Student: The target is the large ribosomal subunit protein uL18c from Florideophyceae, a class of red algae. Its sequence is: MKKKIKVTIERPRLYVFKSNKHIYAQIIDDINCKILLSSSSISKELKNQIKSGANCQTAHIVGQNIAIKSKKHGINQIVFDRGQRPYHGRVQAVADAARQEGLIF

The starting binder is this nanobody: EVQLVESGGGLVQPGGSLTLSCAASGFTFSDYNMAWYRQAPGKKRELVAFINGVGATNYMDSVKGRFTISRDNAKNSVYLQMNSLRAEDTAVYYCAAQLEGEIEPSWGQGTLVTVSS

Folding the sequences together gives this model.
């Protein structure tokens, strides 16, 4: 039987979703049913780093940013949620960047 | 100071429709993600619908296809169109405004929606 890592208050969910033009990441507290933190390819703080909207470089920057915000608020462990998307390309770039920045999952 | 004023709540029959409005002031509206939460009696406040500054949305599963969140940045307002209402939708509905880097949203006072025959 495979072991699944469960969401907890200390281990919230990193949910990644995208549109045709943009990439979005949210840290979601499923225990208290609220959104804790957000980042996206349109976040003002990323304006000078993003050259175009929805590529893997942009996904990497978004993944890096959500990880930095998470660690700032004491969130070091997450459960990654790619939704219905396959784990490759832009979704994978978000996850890889978040891991490189120190999130554990 | 962030101010959020909800309106549009009331009593409605099952299968009916209702539009909630939230008027926002005291902040640069387009900088905030907006959301509707609800709290049924004896239950935790829970996210219903979310919309960011450019209109990207997500919804809790039980309201998908029935509820639509929208925002009008020129009017500093966010809306929740609720269709095909059910008794389980009975709750106090709260407007929330949240910056991307802040865990705590600002809350409105809430508006009561009662779905009953």
């Amino acid at each position: 039987m495979k072991k699944k890592i469960k969401v907890t208050i200390e281990r919230p969910r990193l949910y990644v979703f995208k549109s045709n033009k943009h990439i979005y990441a949210q840290i979601i507290d499923d225990i208290n049913c609220k959104i804790l933190l957000s980042s996206s390819s349109i976040s003002k703080e990323l304006k000078n780093q993003i050259k175009s909207g929805a590529n893997c470089q942009t996904a990497h920057i978004v993944g890096q940013n959500i990880a930095i915000k998470s660690k700032k608020h004491g969130i070091n462990q997450i459960v990654f949620d790619r939704g219905q998307r396959p784990y490759h390309g832009r979704v994978q770039a978000v996850a890889d960047a978040a891991r490189q920045e120190g999130l554990i999952f | 100071e962030v101010q959020l004023v909800e309106s549009g709540g009331g009593l409605v029959q099952p299968g009916g429709s209702l539009t909630l409005s939230c008027a926002a002031s005291g902040f640069t509206f387009s900088d905030y993600n907006m959301a509707w939460y609800r709290q049924a009696p004896g239950k935790k406040r829970e996210l219903v619908a979310f919309i960011n500054g450019v209109g990207a949305t997500n919804y809790m599963d039980s309201v998908k296809g029935r509820f639509t969140i929208s925002r009008d940045n020129a009017k500093n307002s966010v809306y929740l169109q609720m269709n095909s209402l059910r008794a389980e939708d009975t709750a106090v509905y709260y407007c929330a405004a949240q910056l991307e880097g802040e865990i705590e949203p600002s809350w409105g006072q809430g508006t009561l929606v009662t779905v009953s025959s």

Where is the site?

Tutor: It centers on the target's strand from Cys33 to Ser40, with neighboring strand residues such as Tyr24 and Gln26 and helix residues such as Lys44, Lys69 and His73. The structures and all effects on binding are computed predictions, not measurements. Numbering is sequential along each chain rather than by an antibody scheme, and each step is compared with the parent sequence, the best design so far.

Student: What happens with leucine in place of the binder's Asp31 in CDR1 and asparagine in place of Ala56 in CDR2?

Tutor: The pair scores far below the parent sequence. Asp31 forms a salt bridge with the target's Lys44, and Ala56 rests against its Tyr24. Losing the charge or crowding the ring could be responsible, but the variant has no reliable placement to inspect.

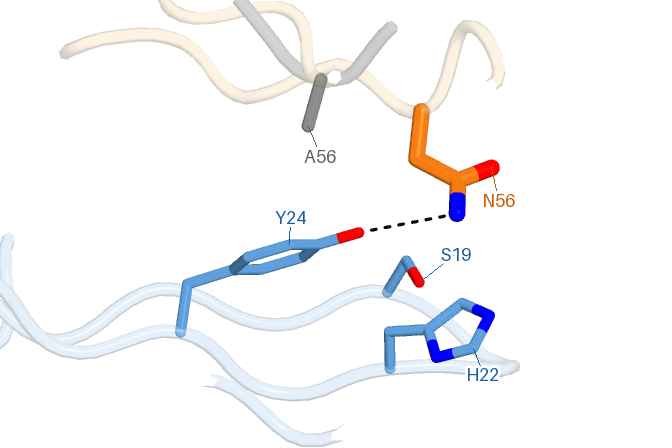
Asparagine (orange) in place of Ala56 (gray), with target residues Ser19, His22 and Tyr24 in blue. In every panel, a dashed line is a polar contact in that particular model; the description keeps to bonds found in a majority of the models.

Student: And aspartate in place of Asn58 in CDR2, with leucine in place of Ile103 in CDR3?

Tutor: That is computed to be strongly unfavorable. Asn58 hydrogen-bonds to the target's Gln26, while Ile103 fits against its Leu36, Leu37 and His73. The new contacts are uncertain, and neither mutation can be blamed alone.

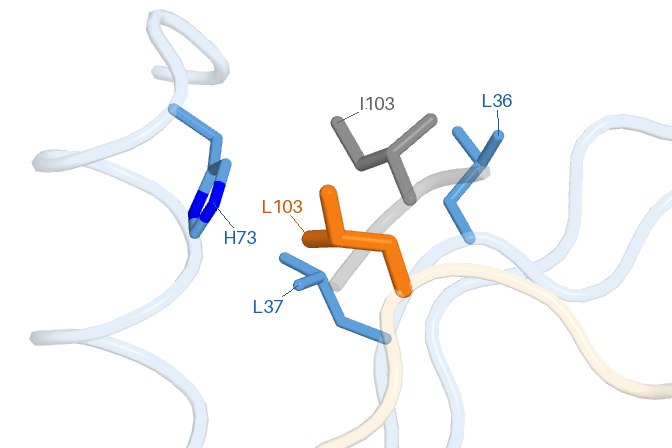
Leucine in place of Ile103, with target Leu36, Leu37 and His73.

Student: What about arginine in place of Asn52 in CDR2?

Tutor: It is much less likely to bind, by the model, and no dependable arrangement emerges. Asn52 only grazes the target's Tyr24 and Ile42, so the trouble may lie in accommodating a long, charged side chain.

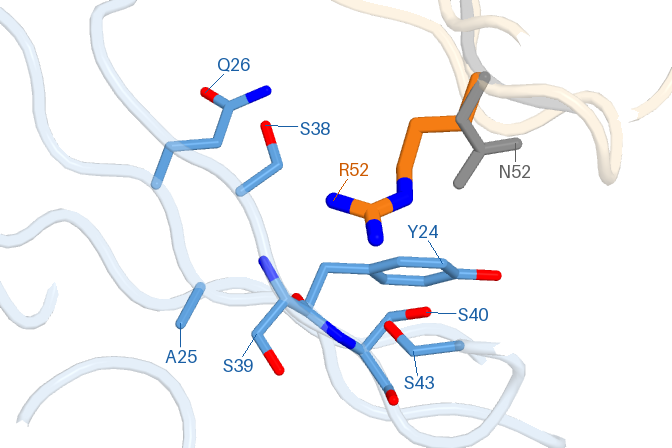
Arginine in place of Asn52, overlaid on the parent's pose, with target Tyr24, Gln26 and Ser38.

Student: Arginine in place of Asp31?

Tutor: This is predicted to destabilize the complex greatly, leaving its geometry unresolved. A positive charge replaces the partner of the target's Lys44, plausibly turning attraction into repulsion.

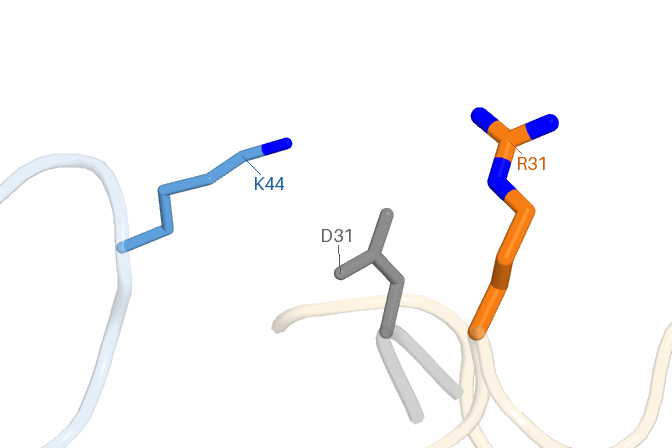
Arginine in place of Asp31, with target Lys44.

Student: And tyrosine in place of Asp31?

Tutor: It also scores far below the parent sequence, with no trustworthy placement. Leucine, arginine and tyrosine all remove the salt bridge to the target's Lys44, which suggests that the negative charge matters, though leucine comes with a second mutation.

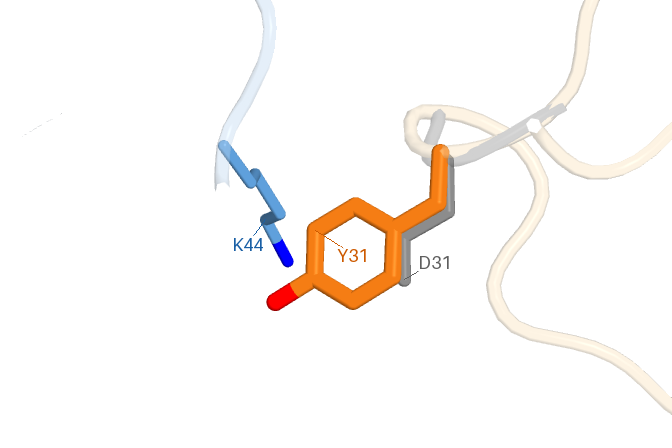
Tyrosine in place of Asp31, overlaid on the parent's pose, with target Lys44.

Student: What does proline in place of Gly101 in CDR3 do?

Tutor: It is computed to be highly unfavorable. The backbone of Gly101 hydrogen-bonds to the target's His73. Proline restricts the backbone and lacks an amide hydrogen, so it may distort the loop, though the variant's structure is too uncertain to tell.

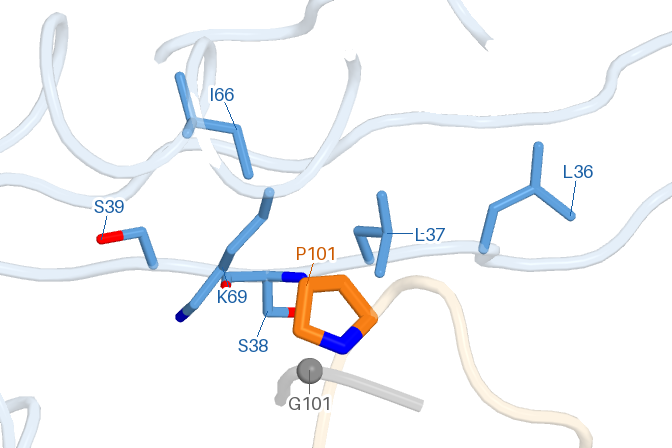
Proline in place of Gly101, overlaid on the parent's pose, with target Leu37, Ser38 and Lys69.

Student: Next door, alanine in place of Glu102?

Tutor: By the model, binding becomes far less likely, with no clear docking position. Glu102 merely brushes the target's Leu36 and Leu37, so its contacts do not explain the loss.

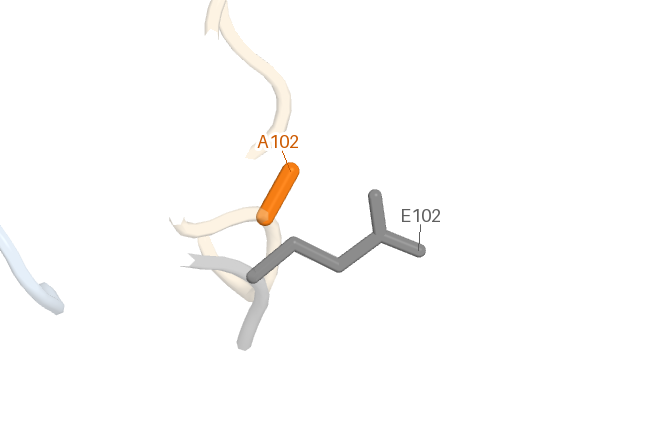
Alanine in place of Glu102, with no target residue close enough to draw.

Student: How about leucine in place of Asn58?

Tutor: This scores above the parent sequence and is carried forward. The hydrogen bond to the target's Gln26 gives way to light contact with its Gln26, Ile28 and Ile35, and the binder's Glu100 now presses against target Ser43. Leucine may suit these partly nonpolar surroundings, but such faint contacts explain little.

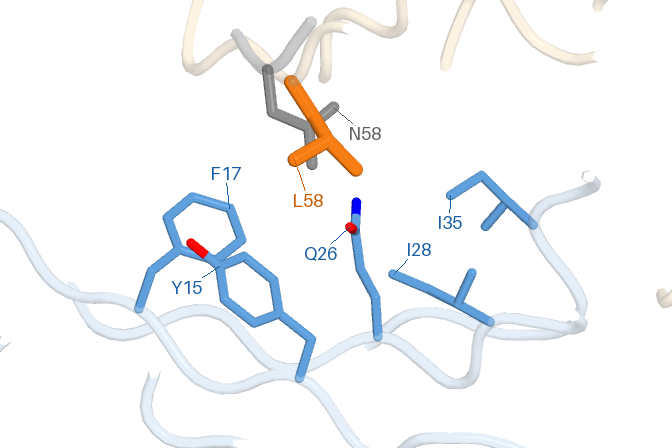
Leucine in place of Asn58, with target Tyr15, Phe17, Gln26, Ile28 and Ile35.

Student: In CDR3, what about glutamine in place of Glu100 and phenylalanine in place of Glu104?

Tutor: Together they are predicted to destabilize the complex severely. Glu100 pairs backbone to backbone with target Ser38, hydrogen-bonds to Ser43 and forms a salt bridge with Lys69, despite the target's Glu45 nearby. Glu104 pairs with target Lys34. The variant cannot be placed reliably; losing the salt bridges is a likely cause, but their shares are unknown.

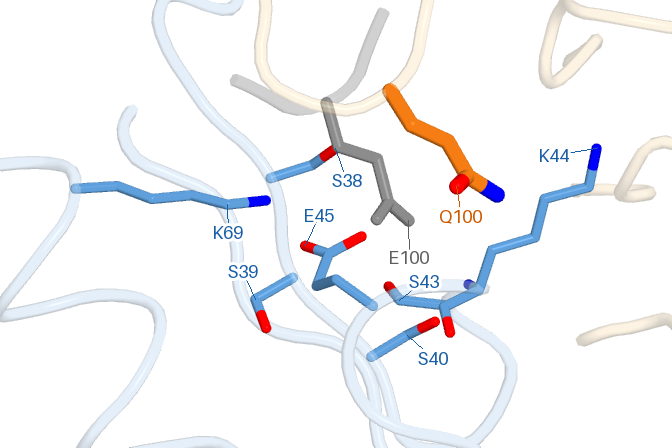
Glutamine in place of Glu100, with target Ser38, Ser43, Glu45 and Lys69.

Student: Aspartate in place of the binder's Asn33 in CDR1?

Tutor: It scores far below the parent sequence, and its position on the target is unclear. Asn33 hydrogen-bonds to target Ser38. Aspartate has a similar shape but adds a charge and loses the amide donor, and either change might matter.

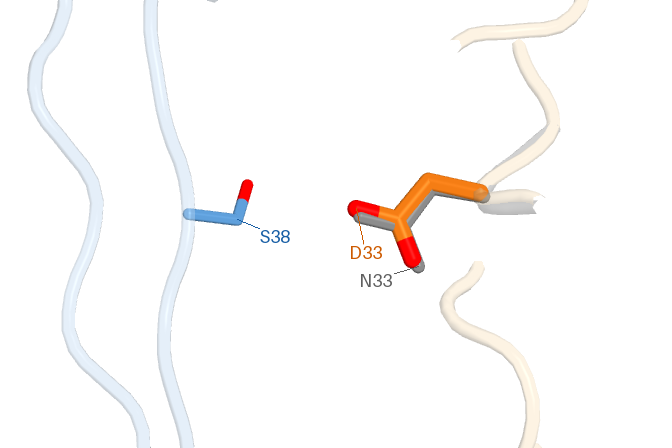
Aspartate in place of Asn33, overlaid on the parent's pose, with target Ser38.

Student: And leucine in place of Asn33?

Tutor: That too is computed to be very unfavorable, with no dependable geometry. Leucine is uncharged, but its side chain cannot hydrogen-bond to target Ser38. The two steps suggest a preference for the neutral, polar amide.

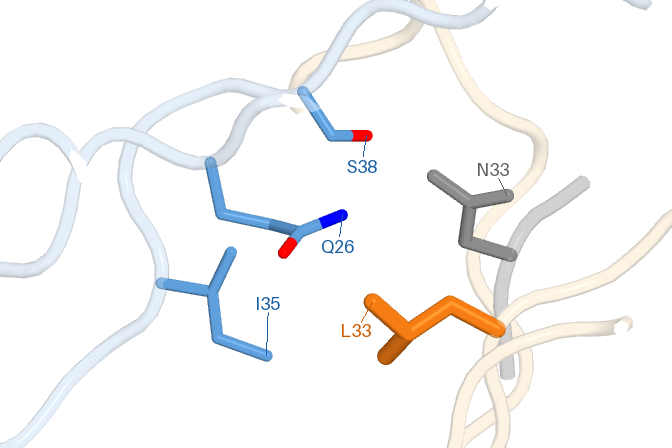
Leucine in place of Asn33, with target Gln26, Ile35 and Ser38.

Student: What about threonine in place of Ile103?

Tutor: It is less likely to bind, by the model. Threonine still meets the target's Leu36, Leu37 and His73, but being smaller and more polar, it probably covers them less well. Elsewhere, the binder's Gln98 loses a hydrogen bond to the backbone of target Leu36, while the binder's Lys44 gains one to target Asn32.

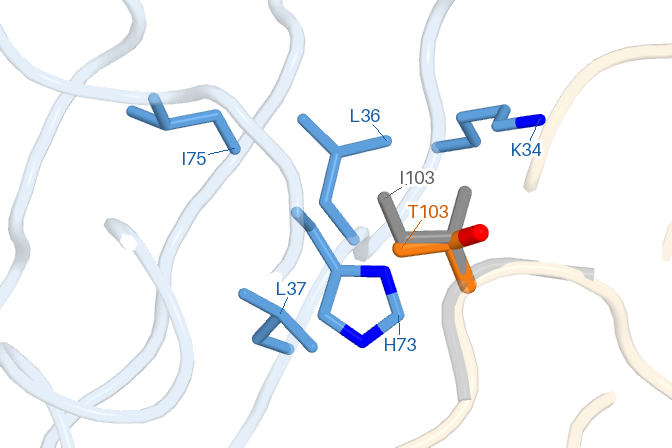
Threonine in place of Ile103, with target Leu36, Leu37 and His73.

Student: Methionine in place of Val54 in CDR2?

Tutor: It scores about level with the parent sequence, so valine stays. Either side chain lies against the target's Ile42, and the binder's Glu100 loses its packing against target Ser43. Extra length seems to add nothing here.

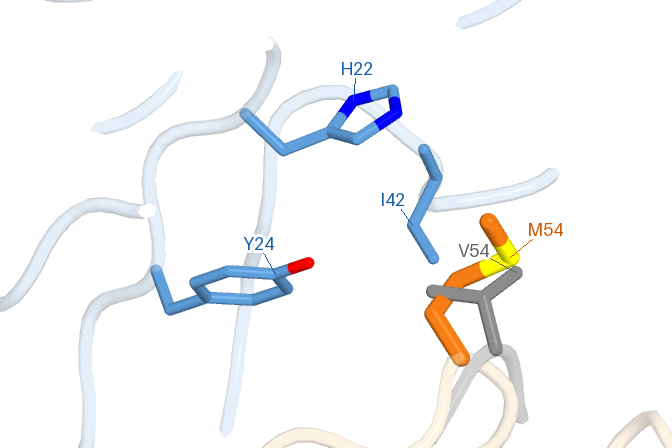
Methionine in place of Val54, with target His22, Tyr24 and Ile42.

Student: And serine in place of Asn33, with leucine in place of Phe50 in CDR2?

Tutor: The model makes this variant much less likely to bind and cannot settle its placement. Serine may be too short to reach target Ser38, and leucine may not replace the ring's contact with target Gln26 and Ile35. The step does not separate these effects.

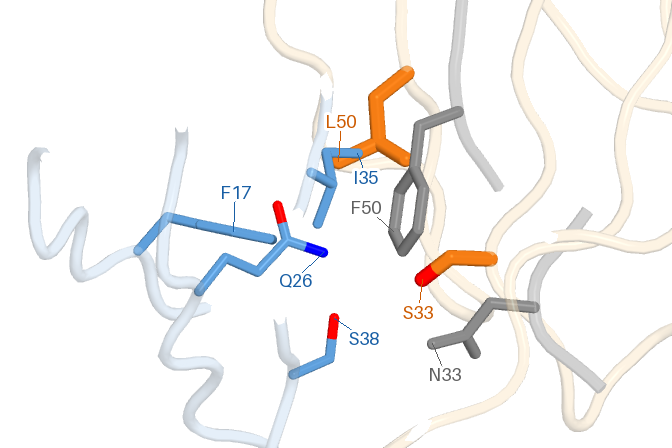
Leucine in place of Phe50 and serine in place of Asn33, with target Gln26, Ile35 and Ser38.

Student: What does methionine in place of Asn52 do?

Tutor: It is predicted to stabilize the complex and joins Leu58 in the parent sequence. A glancing contact with the target's Tyr24 becomes real packing. Methionine is long like arginine but uncharged, which may let it settle against the ring.

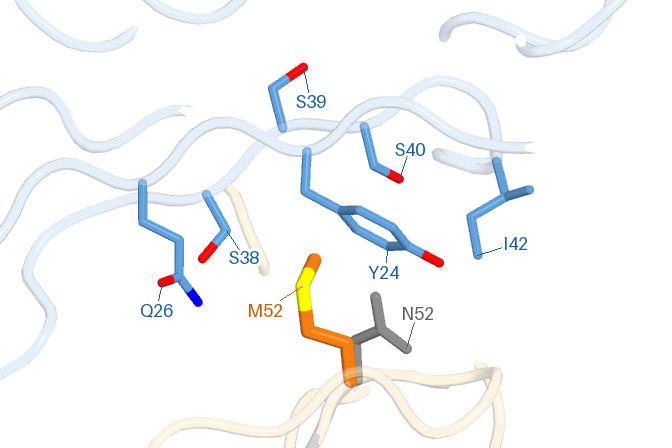
Methionine in place of Asn52, with target Tyr24, Gln26 and Ile42.

Student: Then histidine in place of Met52, with aspartate in place of Gly101?

Tutor: The pair is computed to be favorable, and both mutations are kept. His52 stays against the target's Tyr24. Asp101 retains the backbone hydrogen bond to target His73, leans on Lys69 and adds a salt bridge with Lys72. The binder's Leu58 now nestles against target Tyr15, Phe17 and Gln26, while Phe50 loses its packing against that glutamine. An acid beside lysines is a plausible gain, but neither mutation is isolated.

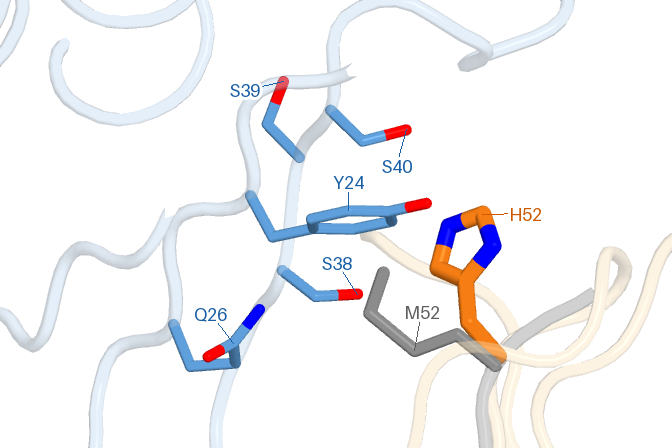
Histidine in place of Met52, with target Tyr24, Gln26 and Ser38.

Student: Leucine in place of Gln98 in CDR3?

Tutor: It scores far below the parent sequence, without a reliable bound arrangement. Gln98 hydrogen-bonds to the backbone of target Ile35. Leucine's side chain cannot, and may leave that part of the strand without a partner.

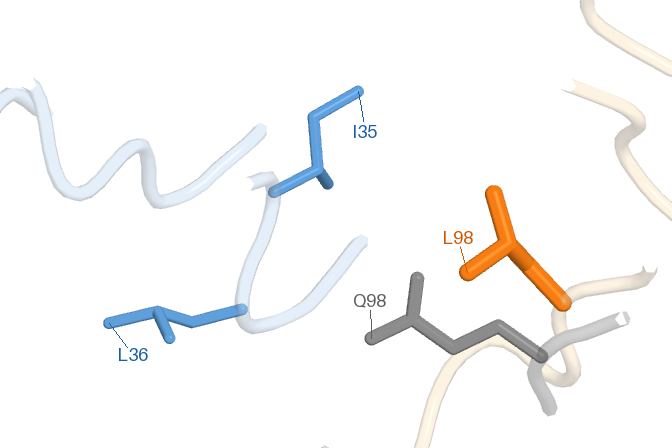
Leucine in place of Gln98, with target Ile35 and Leu36.

Student: What about tyrosine in place of Phe50 and valine in place of Ile103?

Tutor: They are predicted to destabilize the complex. Tyr50 keeps the contact with target Ile35, while Val103 reaches target Leu37 and His73 but no longer Leu36. Reduced nonpolar coverage would agree with the threonine result, though tyrosine's hydroxyl could also contribute.

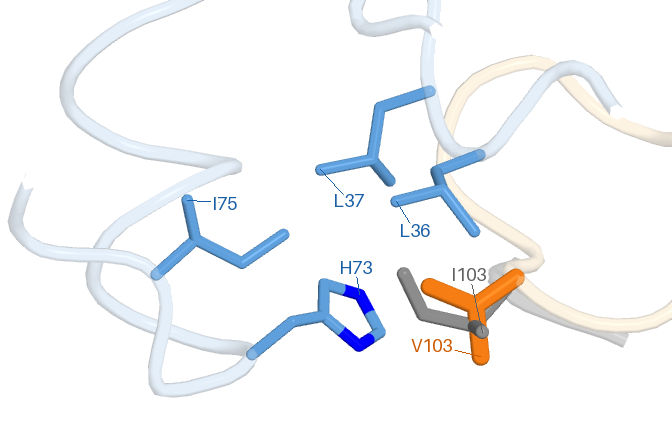
Valine in place of Ile103, with target Leu36, Leu37 and His73.

Student: Which design ranks highest overall?

Tutor: The one with histidine in place of Asn52, leucine in place of Asn58 and aspartate in place of Gly101. It scores far above the start, and its interface is predicted with moderate confidence. Its sequence is: EVQLVESGGGLVQPGGSLTLSCAASGFTFSDYNMAWYRQAPGKKRELVAFIHGVGATLYMDSVKGRFTISRDNAKNSVYLQMNSLRAEDTAVYYCAAQLEDEIEPSWGQGTLVTVSS

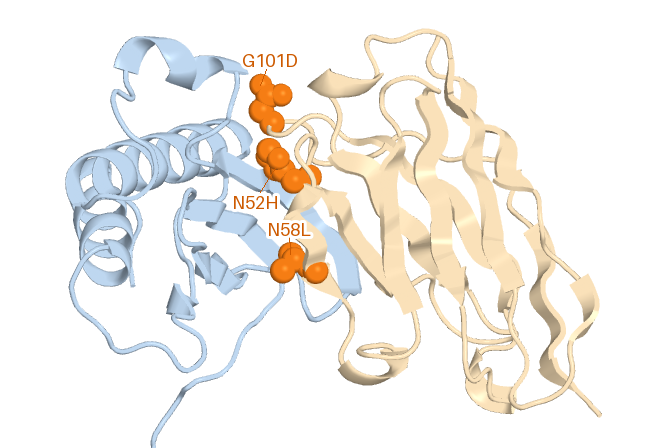
The whole final complex, with the target pale blue, the binder pale orange and side chains that differ from the start as orange spheres.

Student: So what does this target want from a binder?

Tutor: The predictions favor acids facing its lysines: binder Asp31, Glu100, Asp101 and Glu104 opposite target Lys44, Lys69, Lys72 and Lys34, respectively. They favor hydrogen bonds along its central strand, notably from the binder's amides Asn33 and Gln98. Framework residues Tyr37 and Leu47 also bond to that strand, though no step varies them.

For packing, the best-scoring binder has Ile103 over target Leu36 and Leu37, Phe50 on target Ile35, and Leu58 by target Tyr15 and Phe17. Histidine or methionine at binder position 52 suits target Tyr24, and valine or methionine at 54 serves about equally against target Ile42.

The predictions argue against removing the binder's acids, including Glu102 despite its scant contact, and against replacing the amides at 33 and 98. They also disfavor arginine at 52, proline at 101 and a smaller, more polar side chain at 103.